Client: How does a binder cover a helical surface where aromatic and aliphatic side chains lie among glutamates and other polar groups that are costly to strip of water? The target is Ferritin-like protein 2 from Enterobacteriaceae, and the design is a 91-residue minibinder.

Target: MATAGMLLKLNSQMNREFYASNLYLHLSNWCSEQSLNGTATFLRAQAQSNVTQMMRMFNFMKSVGATPIVKAIDVPGEKLNSLEELFQKTMEEYEATFKHAGAVSR

Starting design: MSGEEIGRRFVERLIREVRKPEPSERTLAEIPDEFYSIFRAYEAGTGAETIAVVRKLLRREYEKIKREGLELAPLPKFLLEFILLIVEDLN

The two are predicted to dock like this:
Amino acid sequence: MATAGMLLKLNSQMNREFYASNLYLHLSNWCSEQSLNGTATFLRAQAQSNVTQMMRMFNFMKSVGATPIVKAIDVPGEKLNSLEELFQKTMEEYEATFKHAGAVSR
Amino acid sequence: MSGEEIGRRFVERLIREVRKPEPSERTLAEIPDEFYSIFRAYEAGTGAETIAVVRKLLRREYEKIKREGLELAPLPKFLLEFILLIVEDLN
């Protein structure tokens, strides 16, 4: 049985997945601009995975009678200045999403 | 230390760590910093040999992991594949 606390955490993770997908698309576009096409494709695939997970959480909450709350997403506005920045933002977001997913699964 | 040796040591460290059943969080956090240094040299025009060595060795090691059917933990796997794709794109 899903508790209110578990549903709150799931809703937070759903929104994190949605934010991550937008960030990865932004980073993927920058990679394309730099002719890093394999990396751009990799990040686009990651964004798709995040959308898939977001939808799974949405559907699960509906299936147990909860009402998912989908929040507005702040679009990343700044262009990246370097591959180091790309690497840092990507790894930070992946780690954050992974750690939050682990907390929900417990 | 030569560009070749820098590249070889980096790949050895990365591969040894990702192959562990329980990789060290500390070591996984240090690997990006080491790669940043390699990449800074590349952007400055002095690290092409190092990147070429990393690319060559990572291709070889990634193919070995695939042939062995070795399942990597999610974070080490993401780190390895991300670095590999970056160095492939710099080719």
């Amino acid at each position: 049985m899903a508790t209110a606390g578990m549903l709150l955490k799931l809703n937070s993770q759903m929104n994190r997945e949605f934010y991550a997908s937008n960030l990865y698309l932004h980073l993927s576009n920058w990679c394309s601009e730099q002719s890093l096409n394999g990396t751009a494709t990799f990040l686009r695939a990651q964004a798709q995975s995040n959308v898939t997970q977001m939808m799974r959480m949405f559907n699960f909450m509906k299936s147990v009678g909860a009402t998912p709350i989908v929040k507005a997403i702040d679009v990343p506005g700044e262009k990246l200045n370097s591959l180091e920045e790309l690497f840092q933002k990507t790894m930070e977001e992946y780690e954050a999403t992974f750690k939050h997913a682990g907390a929900v699964s417990r | 230390m030569s560009g070749e040796e820098i590249g070889r040591r980096f790949v050895e460290r990365l591969i040894r760590e990702v192959r562990k059943p329980e990789p060290s969080e500390r070591t996984l956090a240090e690997i990006p910093d080491e790669f940043y240094s390699i990449f800074r040299a590349y952007e400055a025009g002095t690290g092409a040999e190092t990147i070429a060595v990393v690319r060559k060795l990572l291709r070889r090691e990634y193919e070995k992991i695939k042939r062995e059917g070795l399942e990597l933990a999610p974070l080490p796997k993401f780190l390895l594949e991300f670095i590999l794709l970056i160095v492939e794109d710099l080719n």

Consultant: We can compare a series of variants, each against the working design, meaning the best so far. All structures and outcomes here are computed, with no binding measured experimentally. Substitutions are in the binder, and the residues they touch are the target's.

Client: In helix 4, Phe82 touches Thr39, Phe42, Leu86, Phe87, Thr90 and Met91, while Ile86 touches Phe87. What do Phe82Leu and Ile86Val do together?

Consultant: Predicted affinity holds about level, so the starting design stays. Leu82 keeps only Phe87, and Val86 meets Leu83 and Phe87. Smaller nonpolar side chains seem adequate here.

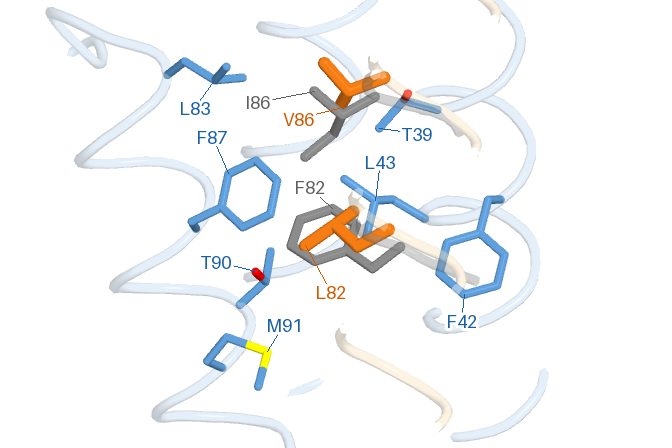
Phe82Leu and Ile86Val, with old side chains gray, new ones orange and target residues, including Phe42, Leu83 and Phe87, blue. Each close-up shows one of several predicted models, with close polar atoms joined by dashes; the description keeps to bonds found in a majority of the models.

Client: Tyr36 in helix 2 lies against Glu84, Phe87 and Gln88, and Phe78 in helix 4 against Phe42, Gln46, Thr90, Met91 and Tyr94. What about Tyr36Phe with Phe78Ser?

Consultant: The pair is predicted to destabilize the complex severely. Phe36 loses Gln88, and Ser78 reaches only Tyr94, with a hydrogen bond. Removing the ring at 78 probably leaves a gap, though this step cannot separate the substitutions.

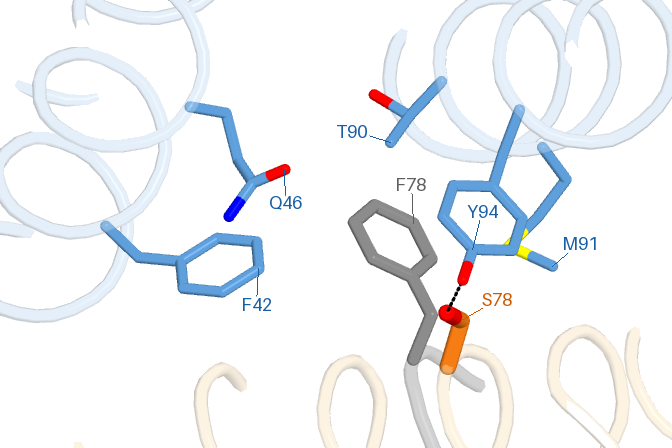
Phe78Ser beside target Phe42, Met91 and Tyr94.

Client: Leu85 in helix 4 rests on Phe42, and its backbone hydrogen-bonds to Thr39. How does Leu85Ala fare?

Consultant: Predicted affinity rises, and Ala85 enters the working design. Both interactions persist, so the contacts don't explain the gain. Alanine's preference for helices may contribute.

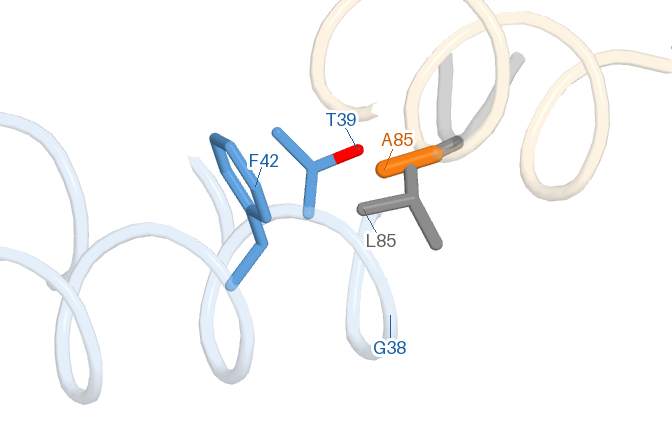
Leu85Ala near target Gly38, Thr39 and Phe42.

Client: Phe82 now touches Phe42, Phe87, Thr90 and Met91. What happens with Phe82Leu alone?

Consultant: The modelled interaction is about as strong, and Phe82 stays. Leucine reaches the same partners, suggesting that this position does not require an aromatic ring.

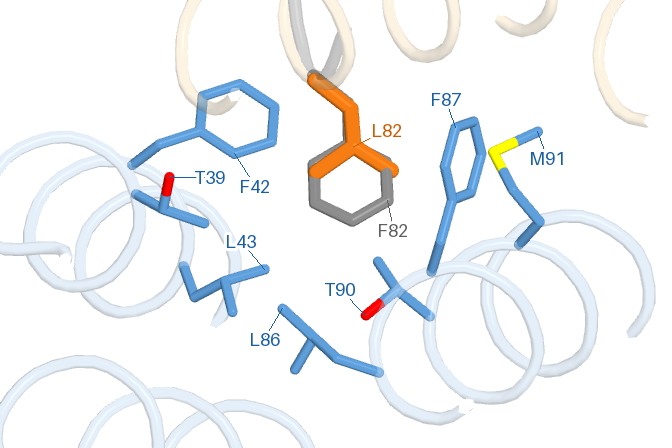
Phe82Leu among target Phe42, Phe87, Thr90 and Met91.

Client: Pro32 in helix 2 and Ile86 both contact Phe87. What comes of Pro32Leu plus Ile86Asn?

Consultant: Predicted affinity falls sharply. Leu32 meets Met91 instead, while Asn86 only grazes Thr39, Leu86 and Phe87. An amide beside nonpolar surface may lose water without gaining good partners, but either substitution could be responsible.

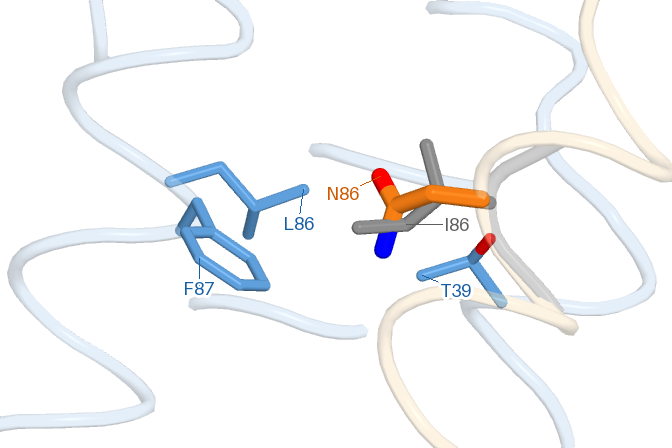
Ile86Asn near target Thr39, Leu86 and Phe87.

Client: Glu43 in helix 2 hydrogen-bonds to the backbone of Leu83. And Glu43Asp?

Consultant: It is computed to be roughly neutral, so Glu43 remains. The shorter aspartate has no lasting target contact, which suggests that the hydrogen bond contributes little overall.

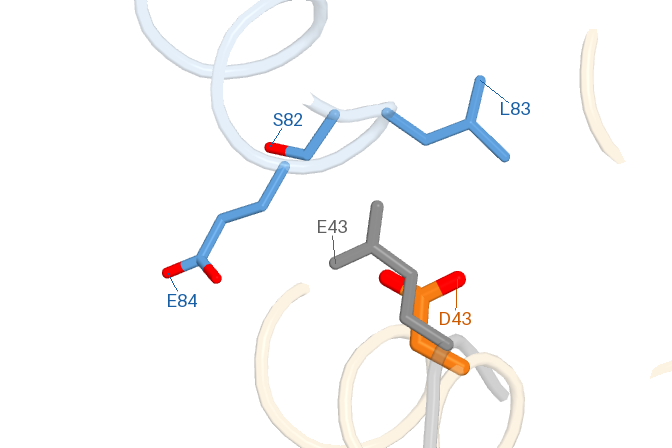
Glu43Asp beside target Ser82, Leu83 and Glu84.

Client: Returning to Pro32, which sits against Phe87, what does Pro32Glu do?

Consultant: It is predicted to strengthen binding and is carried forward. Glu32 still touches Phe87 but approaches the like-charged Glu95, so the contacts offer no clear explanation. Replacing proline might benefit the helix, although Pro32Leu also did that, and any benefit there would have been masked.

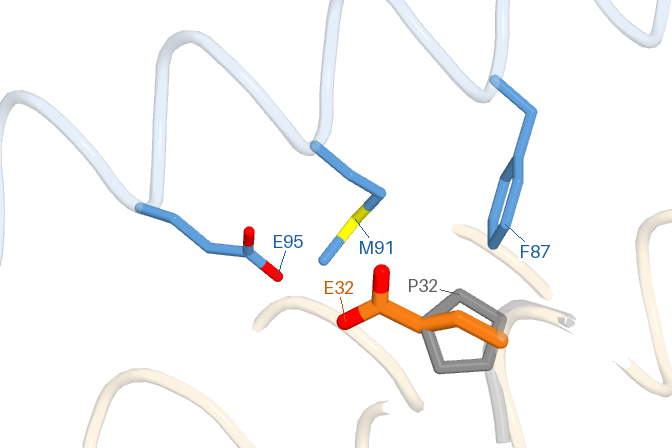
Pro32Glu near target Phe87, Met91 and Glu95.

Client: Phe78 is surrounded by Phe42, Gln46, Thr90, Met91 and Tyr94. How does Phe78Lys compare?

Consultant: The modelled interaction gets much weaker. Lys78 touches Phe42 and Tyr94 and hydrogen-bonds to Gln46, but loses Thr90 and Met91. This step isolates position 78, where a flexible, charged chain probably fills the space poorly and is costly to bury.

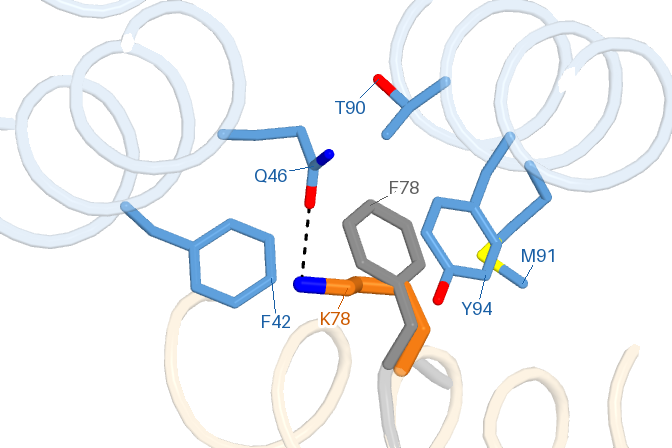
Phe78Lys among target Phe42, Gln46 and Tyr94.

Client: Leu79 in helix 4 contacts Phe87 and Met91, and Phe82 contacts those plus Phe42, Leu86 and Thr90. What about Leu79Val with Phe82Ile?

Consultant: Together they are computed to be unfavorable. Val79 loses Phe87, and Ile82 loses Leu86 and Met91. Both branch close to the backbone, which may cost reach and helix stability, but their separate shares are unknown.

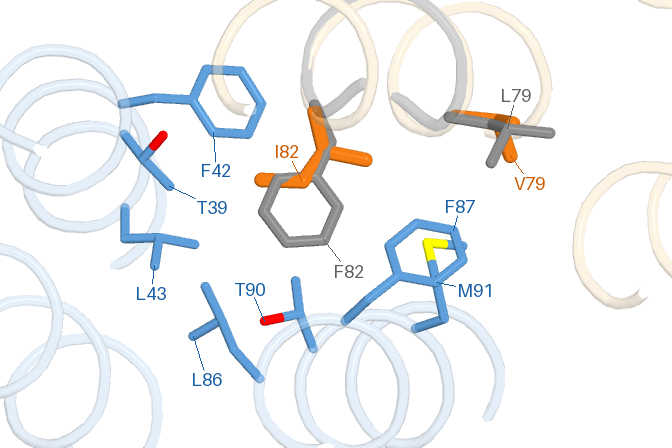
Leu79Val and Phe82Ile beside target Phe42, Phe87 and Met91.

Client: With Phe82 in that same largely nonpolar patch, what is the effect of Phe82Glu?

Consultant: It is predicted to weaken binding. Glu82 keeps Phe42, Phe87 and Thr90, hydrogen-bonding to the threonine, but loses Leu86 and Met91. That bond probably cannot repay the cost of partly burying a carboxylate.

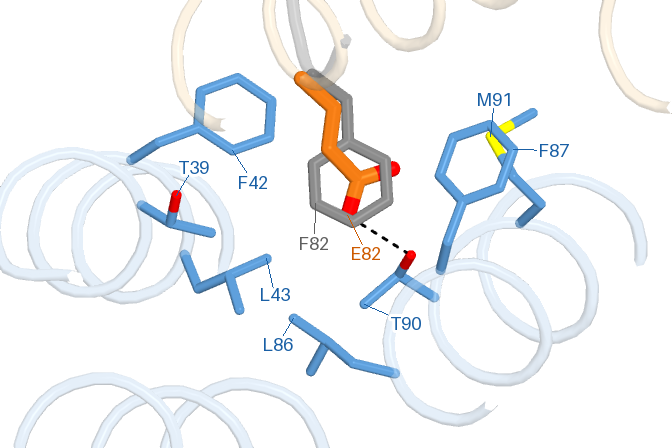
Phe82Glu among target Phe42, Phe87 and Thr90.

Client: Glu32 lies on Phe87 near Glu95, and Phe78 still spans the patch from Phe42 to Tyr94. What of Glu32Phe with Phe78Gln?

Consultant: Predicted affinity falls steeply. Phe32 touches Phe87, Thr90 and Met91, while Gln78 hydrogen-bonds to Gln46 and Tyr94 but gives up Phe42, Thr90 and Met91. Neither substitution is isolated, though the result fits the other polar replacements at 78.

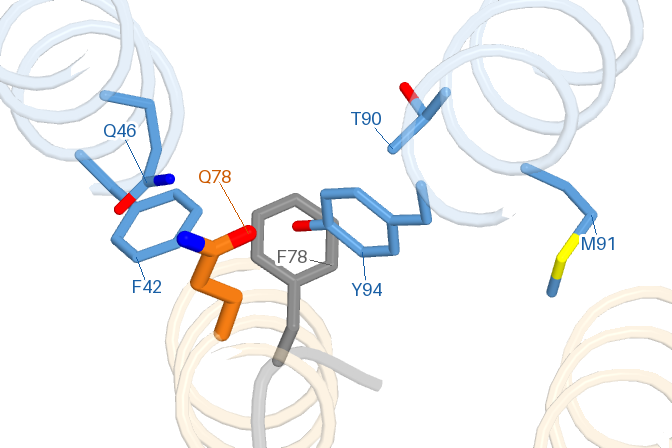
Phe78Gln beside target Phe42, Gln46 and Tyr94.

Client: In helix 2, Tyr36 touches Glu84, Phe87 and Gln88, and Phe39 touches Leu83 and Phe87. How do Tyr36His and Phe39Leu fare?

Consultant: They are predicted to stabilize the complex, and both join the working design. His36 keeps those partners and adds hydrogen bonds to Glu84 and Gln88, while Leu39 preserves the nonpolar contacts. Histidine may suit this polar edge, but the credit belongs to the pair.

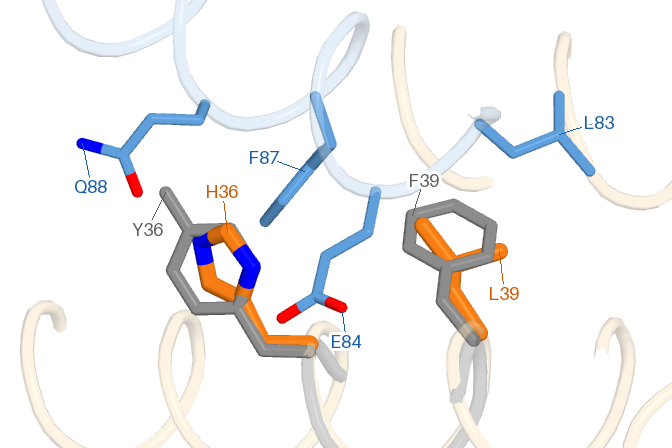
Tyr36His and Phe39Leu near target Leu83, Glu84, Phe87 and Gln88.

Client: Leu79 leans on Phe87 and Met91. What does Leu79Phe change?

Consultant: Predicted affinity hardly moves, and Leu79 stays. The ring meets the same residues, so extra bulk appears tolerated without being useful.

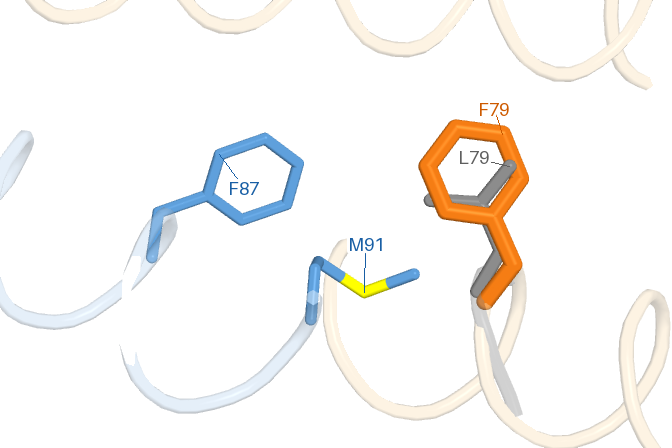
Leu79Phe beside target Phe87 and Met91.

Client: Glu43 now touches Ser82 and Leu83 and hydrogen-bonds to the backbone of Leu83 and Glu84. What about Glu43Val?

Consultant: The modelled interaction is similar in strength, and Glu43 is retained. Val43 only brushes Leu83 and Glu84, and the binder's His36 loses its hydrogen bonds too. That cautions against attributing the earlier gain to those bonds alone.

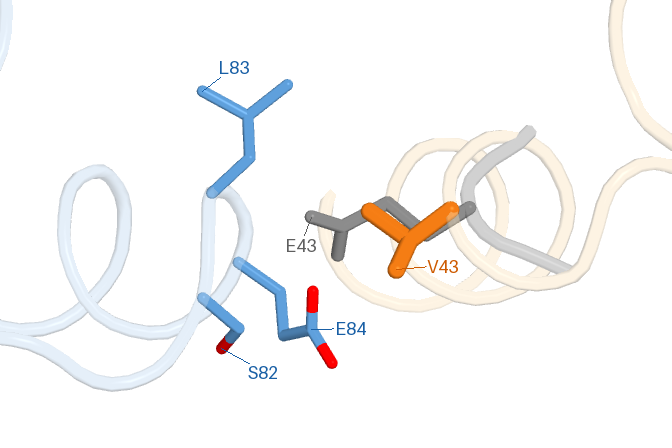
Glu43Val near target Ser82, Leu83 and Glu84.

Client: Phe82 still contacts Phe42, Leu86, Phe87, Thr90 and Met91. And Phe82Val?

Consultant: This step is computed to be about neutral, leaving the working design unchanged. Val82 keeps just Phe42 and Phe87, so nonpolar character seems to matter more than size. That makes Leu79Val the likelier cause of the loss alongside Phe82Ile, without proving it.

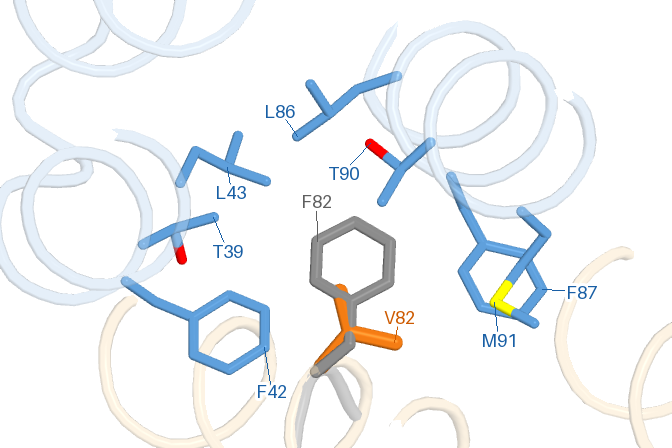
Phe82Val among target Phe42, Phe87 and Met91.

Client: Phe35 in helix 2 rests against Phe87. How does Phe35Val do?

Consultant: Predicted binding is essentially unchanged, and Phe35 stays. Valine still reaches Phe87, so contact between two rings appears unnecessary here.

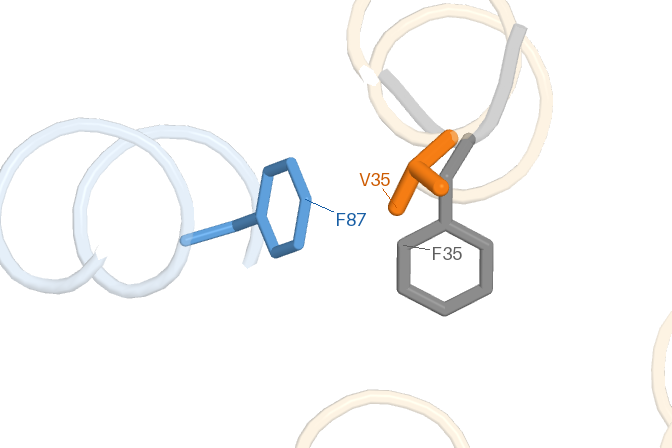
Phe35Val beside target Phe87.

Client: Which design comes out best overall?

Consultant: The one carrying Pro32Glu, Tyr36His, Phe39Leu and Leu85Ala, which is predicted to bind far more strongly than the start, with a confidently modelled interface.

Final design: MSGEEIGRRFVERLIREVRKPEPSERTLAEIEDEFHSILRAYEAGTGAETIAVVRKLLRREYEKIKREGLELAPLPKFLLEFILAIVEDLN

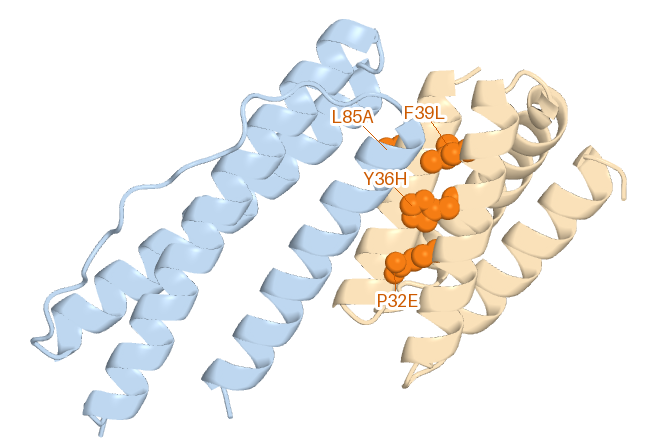
The final complex, with the target pale blue, the binder pale orange and side chains that differ from the start as orange spheres.

Client: What does this target want from a binder?

Consultant: The predictions favor nonpolar coverage of the target's Phe42, Phe87, Met91 and Tyr94 by helices 2 and 4. On the binder, Phe78 is the clearest anchor, though only polar alternatives are compared. Position 79 accepts leucine or phenylalanine, 82 accepts phenylalanine, leucine or valine, and 35 accepts phenylalanine or valine. Alanine is favored at 85, glutamate at 32, and histidine at 36 together with leucine at 39.

Among the polar contacts, binder Arg40 forms a salt bridge with target Glu84, and binder Asp89 hydrogen-bonds to the target backbone from Asn37 to Thr39, but neither is varied. Position 43 is permissive. The predictions argue against polar side chains at 78 and a carboxylate at 82, even where they form hydrogen bonds, and less certainly against valine at 79 or asparagine at 86.